The target was a bacterial peroxiredoxin.

Target sequence: MAMINVGDAAPDFSLMGTDGKMHSISDYRGKAVVLFFFPKCFTGTCERQISGHAQHVAEFDALGAKIVGVSTDHSPSQKAFKKGCDPDDHILLLSDFRHQLVKLFGVNVDEGQLPNHRATFIIDSHGIVKNAHVEASPADWAGIEPELAALRAL

Starting minibinder sequence: GYEYIIRLRDPDGRPVRIVVRADTELDLAYDVLEYLFKFYDKHVDDSEDKEAAQRVIRQLRSTLRDAIREFKGVSPEVLGKLRDFLFYLQ

This is the structural model for those sequences.
């Protein structure tokens, strides 16, 4: 499956969050969504990605955006991971344990040690993808500023 | 459909036999894995009886090895998760 493109409707999903609740993309209508994928808990780049979003939550809120992180880790592993990089519990992580959402968005990796690419999708308040970025290497993360710029351009 | 029988012992040593069924072998493997996570959460996490928790962990390791042998050809994703859980229980 090819990656979701700008202009596509974001596929819906139902995944367990680190808040103990099930979440779907339709729950966020009326708000923009920053949906980011990270490959695996307990890695340095994933820690920077999550802590970077946590440090900027007020800026995302001011732009009317919800931040949602996704990995294929089991939800209890995500909760344990967050204790170090998001101790104030600012960032919701969803468990794509069965690799459904990574395949729907086309960021899955079929061979190798990591299950998916690091990627970020900016989804508008109507559920349409307006920006998409996939990192070339698992060690890379472009940071917060491209996400904020994409949100301002909505 | 597809069927797999989980045989474990609870912390009191009583046998637990669970028949897991699914429409696909992939769903079966995931359902088995999720049951084993729940069994761990129920009987190991926050347990006051550390010897009973260790007995459950040994049962889960044995059951995970059996599941890995059964499901090794199903998908690399589910096999990796079974192996990760086995490693976690060390």
């Amino acid at each position: 499956m090819a990656m979701i493109n700008v202009g596509d409707a974001a596929p819906d999903f139902s995944l367990m969050g680190t808040d103990g609740k099930m979440h779907s993309i339709s729950d966020y209508r009326g708000k923009a969504v920053v949906l980011f994928f990270f490959p695996k808990c307990f890695t340095g780049t994933c820690e920077r990605q999550i802590s970077g979003h946590a440090q900027h939550v007020a800026e995302f809120d001011a732009l009317g955006a919800k931040i949602v992180g996704v990995s294929t880790d089991h939800s209890p592993s995500q909760k344990a991971f967050k204790k170090g990089c998001d101790p104030d519990d600012h960032i919701l992580l969803l468990s794509d344990f069965r690799h459904q959402l990574v395949k729907l968005f086309g960021v899955n990796v079929d061979e190798g040690q990591l299950p998916n690419h690091r990627a970020t999708f900016i989804i508008d308040s109507h559920g349409i993808v307006k920006n998409a970025h996939v990192e070339a290497s698992p060690a890379d993360w472009a940071g917060i500023e491209p996400e904020l710029a994409a949100l301002r351009a909505l | 459909g597809y069927e797999y029988i989980i045989r474990l012992r609870d912390p009191d040593g009583r046998p637990v036999r669970i028949v897991v069924r699914a429409d696909t072998e992939l769903d079966l493997a995931y359902d088995v894995l999720e049951y084993l996570f729940k069994f761990y959460d129920k009987h190991v996490d926050d347990s006051e009886d550390k010897e009973a928790a260790q007995r459950v962990i040994r049962q889960l390791r044995s059951t995970l090895r059996d599941a890995i042998r059964e499901f090794k050809g199903v998908s690399p994703e589910v096999l990796g998760k079974l192996r990760d859980f086995l490693f976690y229980l060390q």

All structures and binding outcomes here were predicted by computation, and none was measured.

Trial 1 made the substitutions D31E+E34M+D84Y in the starting binder. D31 and E34 had formed salt bridges with target R98, E34 had also touched target F97, and D84 had paired with target K40. Once these were introduced, the predicted interaction weakened, and the start remained the incumbent, the best design so far. The variant could not be placed reliably on the target, so lost charge pairing was only a possible cause.

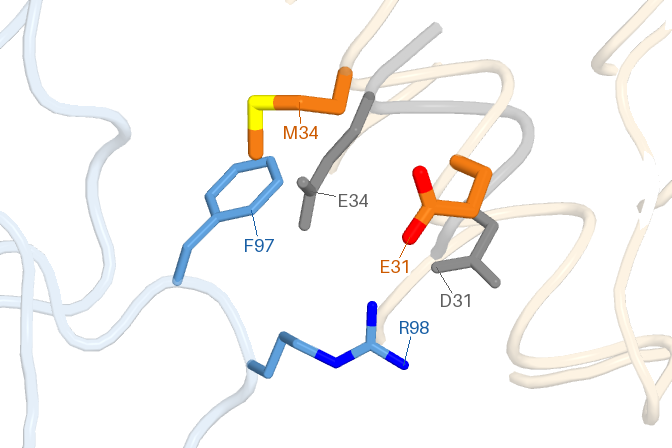
E34M and D31E beside target F97 and R98, with old side chains in gray, new ones in orange and target residues in blue. In every panel, a dashed line is a polar contact in that particular model; only those that persist from model to model count as bonds in the text.

Trial 2, Y30Q, replaced a binder ring that lay against target F97 and R98. The variant lost predicted affinity and was dropped. No dependable bound structure emerged, but glutamine probably lacked the broad, flat surface that suits a phenyl ring and an arginine.

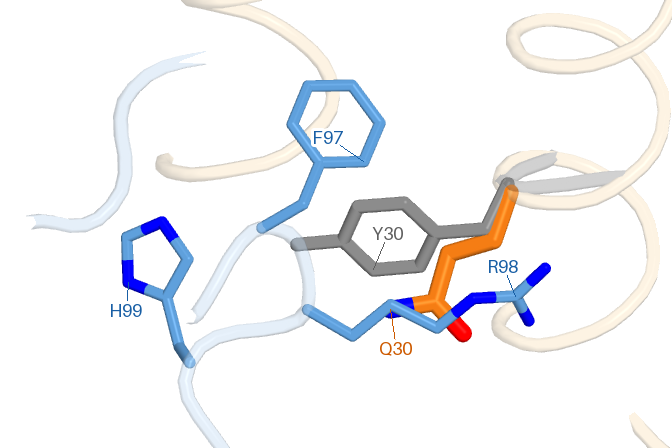
Y30Q, laid onto the earlier design's pose, with target F97, R98 and H99.

Trial 3 was Y30W+F37L+E77R. Y30 had touched target F97 and R98, and F37 target H74 and F97. E77 had rested on target H99, paired with target K103 but near the like charge of target D110. Introducing the three raised predicted affinity, making this the incumbent. W30 kept the same partners, L37 added target P76, and R77 hydrogen-bonded to target H99, though close to the positive K103. Binder K38 and Y88 reached target M16 and H74 respectively, while binder D27 and D84 lost their salt bridges. The new contacts may have outweighed the lost ion pairs, but no single substitution could be credited.

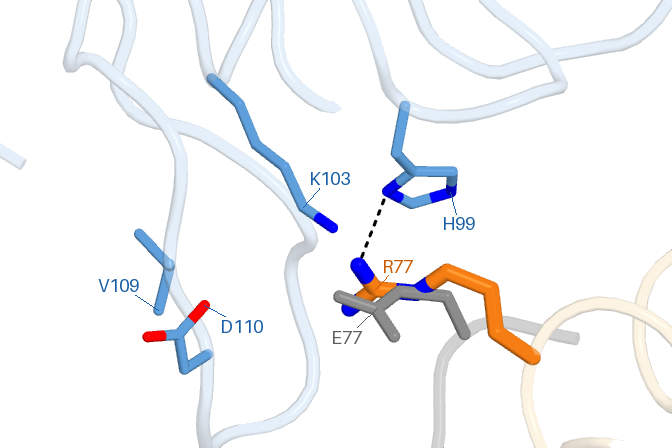
E77R with target H99, K103, V109 and D110.

Trial 4 tested L37I+K81E. L37 had sat against target H74, P76 and F97, while K81 had touched target F97 and H99 and hydrogen-bonded to H99 and the T72 backbone. Were the pair adopted, the target was expected to be held more weakly, so the incumbent stayed. I37 kept leucine's partners, but E81 retained only the hydrogen bond to target H99. That cast suspicion on position 81, since glutamate offers neither lysine's reach nor its hydrogen-bond donor.

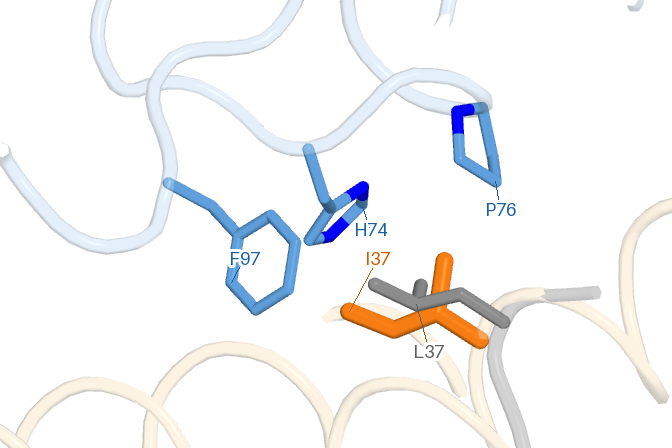
L37I with target H74, P76 and F97.

Trial 5, Y88F, removed the hydroxyl from a ring touching target H74 and P76. Basically, this pushed predicted binding upward, and it was carried forward. F88 kept both contacts and added target S77, while binder D45 met target K79. The ring perhaps settled more easily without a polar group to accommodate.

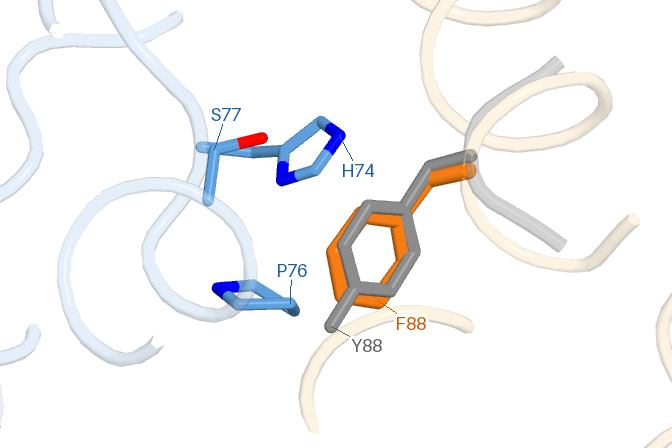
Y88F with target H74, P76 and S77.

Trial 6, R77I, replaced the arginine that lay along target H99 and hydrogen-bonded to it, near target K103. Once it was introduced, the modelled interaction weakened greatly, and R77 was retained. I77 only grazed the histidine, and binder K38 and D45 lost their packing against target M16 and K79. Arginine's length and hydrogen bonding seemed to be worth more than relief from a nearby like charge.

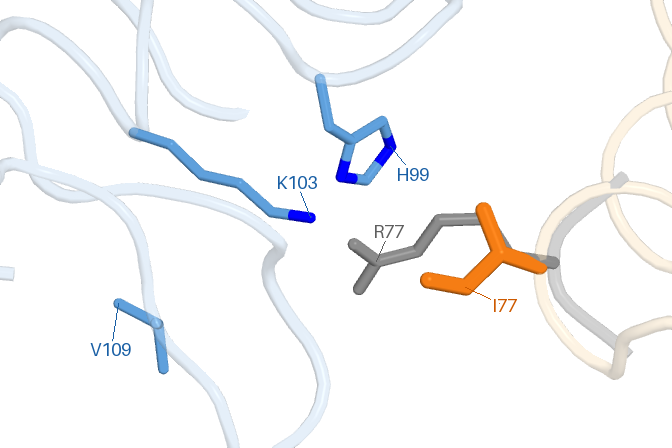
R77I with target H99, K103 and V109.

Trial 7 was W30K+F85N. W30 had covered target F97 and R98, with a backbone hydrogen bond to the latter, and F85 had leaned on target H74. This variant lost a great deal of predicted affinity and was set aside. Its placement on the target was too uncertain to read. Removing both aromatic side chains plausibly cost much of the packing, though their shares could not be separated.

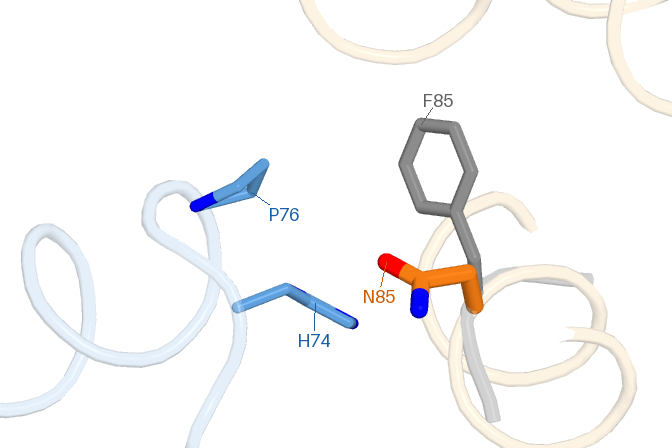
F85N, laid onto the earlier design's pose, with target H74 and P76.

Trial 8, E25P, changed a residue in the binder's first helix that had no lasting contact with the target. Introducing it left predicted affinity about the same, and the incumbent stood. P25 likewise stayed clear of the target, and the loss of packing between binder D45 and target K79 apparently mattered little.

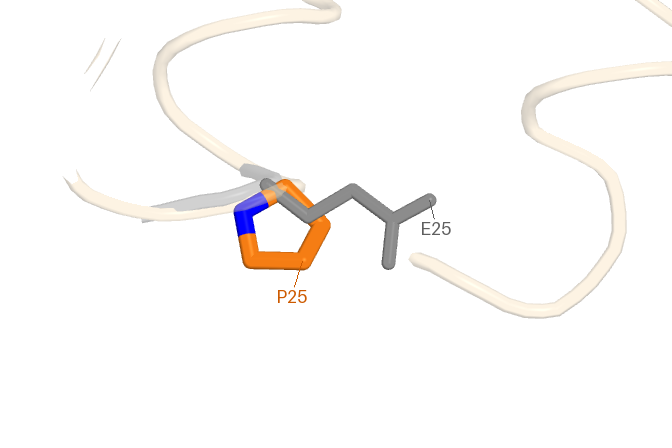
E25P, with no target residue close enough to draw.

Trial 9, D41M, replaced an aspartate that formed a salt bridge with target K79. With it adopted, the target was predicted to be held more tightly, and the variant became the incumbent. M41 spread across target T18, G20, S75 and P76. Binder K38 gained target M22, binder K81 packed against target F97, and binder D46 took over the bridge to K79. A flexible nonpolar chain probably filled a patch that aspartate had left uncovered.

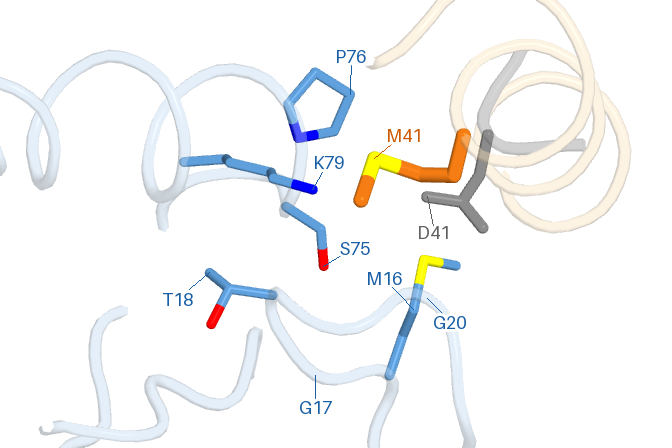
D41M with target residues including T18, G20, S75, P76 and K79.

Trial 10, D23E, lengthened a binder loop side chain that had no regular partner on the target. Basically, it moved computed binding almost nowhere and was not kept. E23 found no partner either, which likely explained the result.

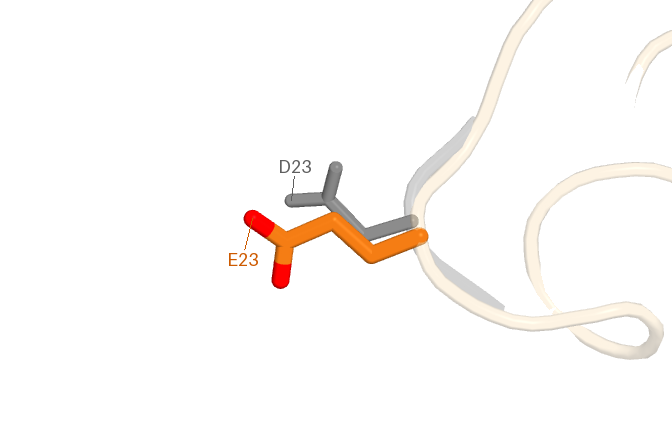
D23E, with no target residue near enough to show.

Trial 11 combined W30Y+L37M+R77D. W30 had touched target F97 and R98, L37 target M16, H74, P76 and F97, and R77 target H99. Once these were introduced, the predicted interaction weakened sharply, leaving the incumbent in place. Y30 and M37 kept their predecessors' partners, but D77 made no stable contact, and binder M41 lost target S75. Given trial 6, the loss of arginine was the likeliest cause, although it was not isolated here.

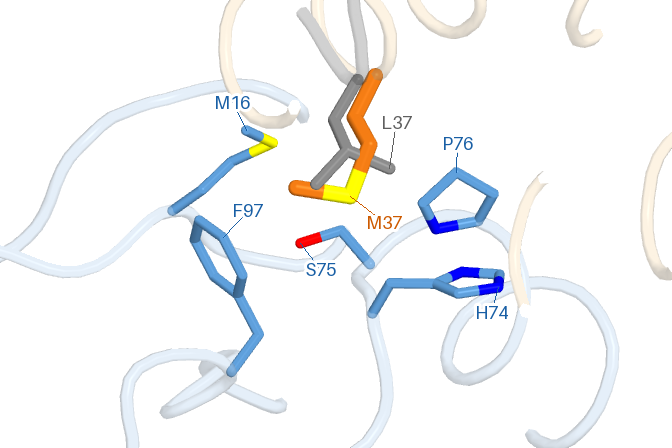
L37M with target M16, H74, S75, P76 and F97.

Trial 12, S62E, added a charge to the binder's second helix, where serine had not engaged the target. The variant roughly kept its predicted affinity, and the incumbent was unchanged. E62 presumably lay too far from the interface to matter.

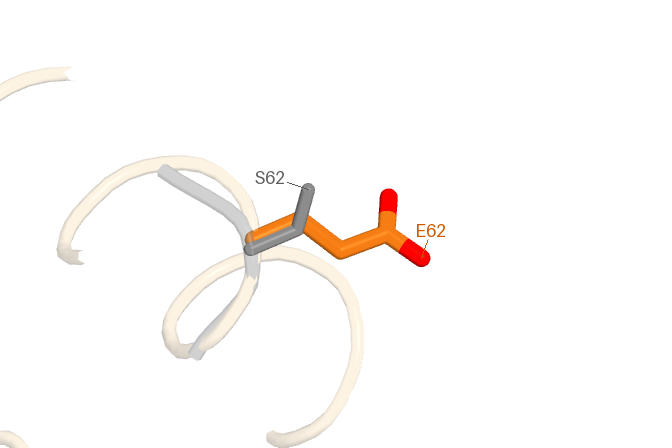
S62E, with no target residue within drawing range.

Trial 13 was L37S+K38M+M41V. On the target, L37 had contacted M16, H74, P76 and F97. Binder K38 had touched target M16 and M22, and binder M41 target T18, G20, S75 and P76. Introducing the set lowered predicted affinity steeply, and it was discarded. S37 merely brushed target H74 and P76, M38 had no steady partner, and V41 reached only P76. Binder E34 and F85 also lost packing against target F97 and P76. The shorter side chains probably left gaps along the first helix.

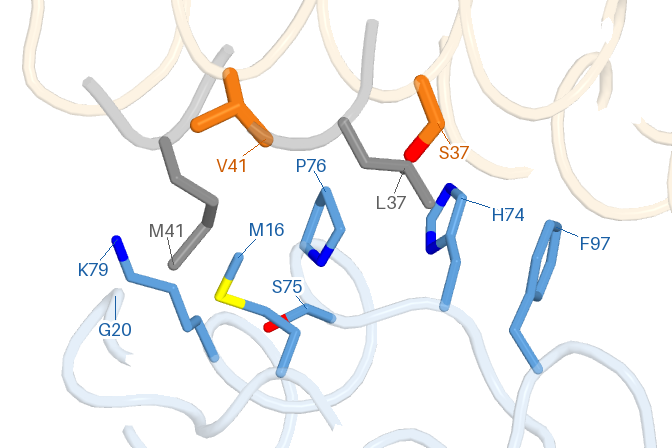
M41V and L37S with target M16, G20, H74, S75, P76, K79 and F97.

Trial 14 tested W30Y+D45A. W30 had rested on target F97 and R98, and loop residue D45 had both touched target K79 and formed a salt bridge with it. With the pair adopted, the target was expected to be held more tightly, and this became the incumbent. Y30 kept the same partners, A45 still touched target K79, and binder M41 now reached that lysine too. These small shifts did not clearly explain the gain, but the result suggested that tyrosine had not been the main problem in trial 11.

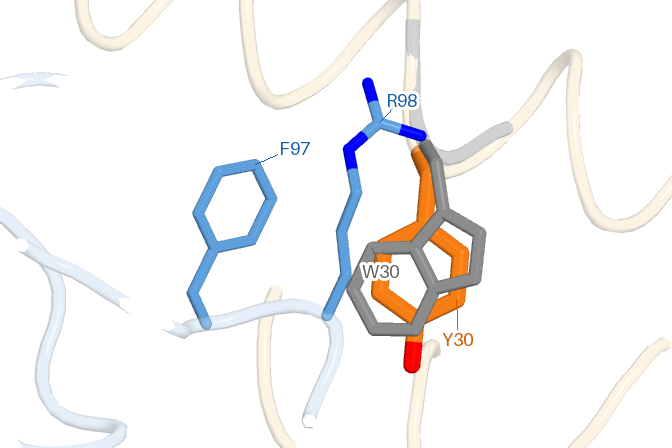
W30Y with target F97 and R98.

Trial 15, G73D, replaced a glycine in the binder's second helix that made no persistent target contact. Basically, it pushed predicted binding neither up nor down to any clear degree, and it was left out. D73 also stayed out of the interface.

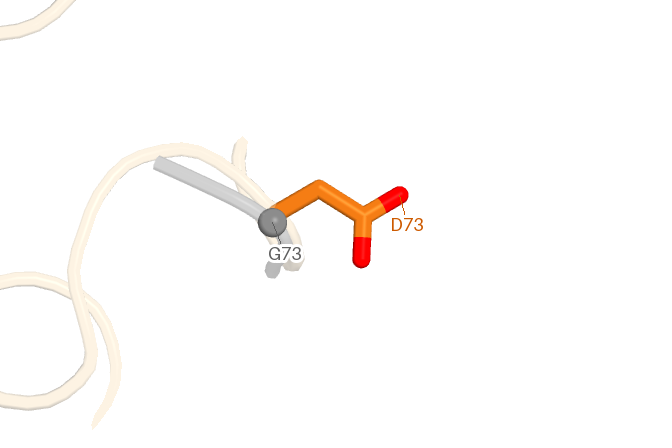
G73D, with no target residue close enough to appear.

Trial 16 was E34N+M41Y. E34 had touched target F97 and paired with target R98, while M41 had spanned target T18, G20, S75, P76 and K79. Once both were introduced, the computed interaction became far weaker, and the incumbent held. N34 kept the packing but lost the salt bridge. Y41 exchanged target T18 for M16 and hydrogen-bonded to target S75, including its backbone. The lost ion pair or the bulk of a rigid ring could have been responsible, and the added hydrogen bonds did not compensate.

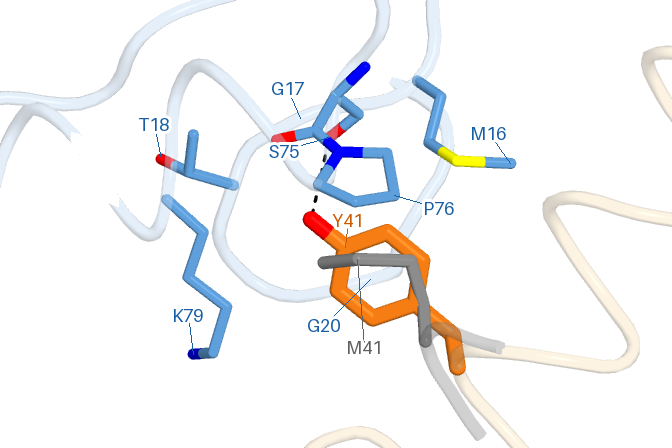
M41Y with target residues including M16, T18, G20, S75, P76 and K79.

Trial 17 was A45F+F88N. A45 had touched target K79, and F88 had covered target H74, P76, S77 and A80. The variant lost much predicted affinity and was not adopted. N88 made only a hydrogen bond to target S77. F45 added target T18, D19 and G20, while binder M41 lost target T18, G20 and P76 and gained M16. Binder Y30 and F85 gained backbone hydrogen bonds to target R98 and H74. Losing the ring at 88 was probably costly, and the new ring at 45 may have displaced M41.

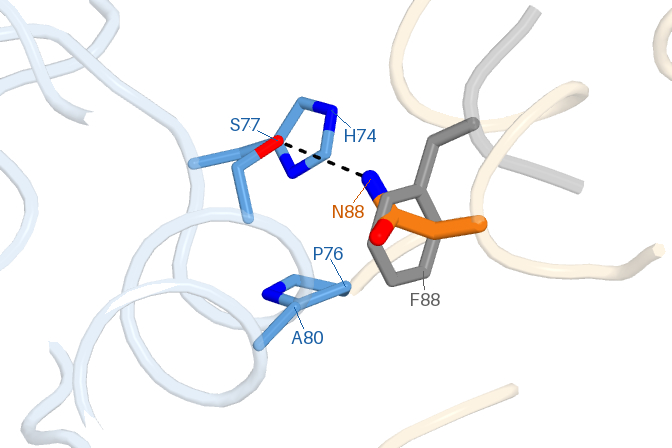
F88N with target H74, P76, S77 and A80.

The best design overall was that of trial 14. It differed from the start by F37L+D41M+D45A+E77R+Y88F, had a confidently modelled interface and was predicted to bind far better.

Final sequence: GYEYIIRLRDPDGRPVRIVVRADTELDLAYDVLEYLLKFYMKHVADSEDKEAAQRVIRQLRSTLRDAIREFKGVSPRVLGKLRDFLFFLQ

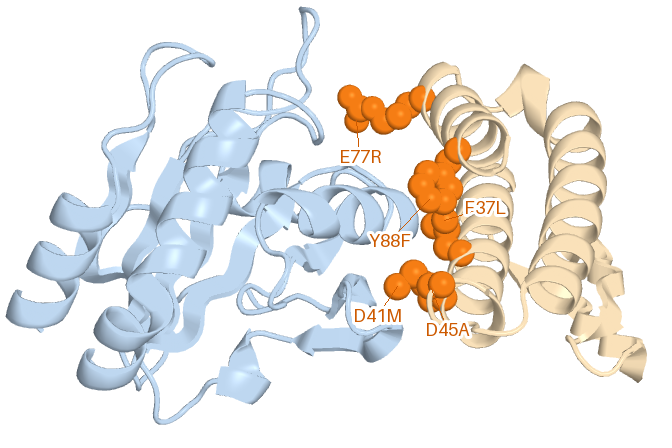
The whole final complex, with the target in pale blue, the binder in pale orange and side chains that differ from the start as orange spheres.

Taken together, the predictions favored a binder that used its first and third helices to cover target F97, H74 and P76 with largely nonpolar side chains. In the first helix, that meant tyrosine or tryptophan at 30, leucine at 33 and 37, and a flexible methionine at 41 reaching toward target T18 and G20. In the third, it meant phenylalanine at 85 and 88, with phenylalanine preferred over tyrosine at 88. Around this core, the favored design paired acidic residues at 31 and 34 with target R98, laid K38 against target M16 and M22, and met target K79 with a small A45 and an acidic D46. Long, hydrogen-bond-donating side chains, arginine at 77 and lysine at 81, suited target H99.

The predictions argued against trading the interface rings for polar side chains or shortening residue 77. On the less direct evidence of combined substitutions, they also disfavored shrinking 37 and 41, placing bulky rings at 41 or 45, removing the acid at 34 and reversing the charge at 81. Substitutions at 23, 25, 62 and 73, away from the target, made little predicted difference.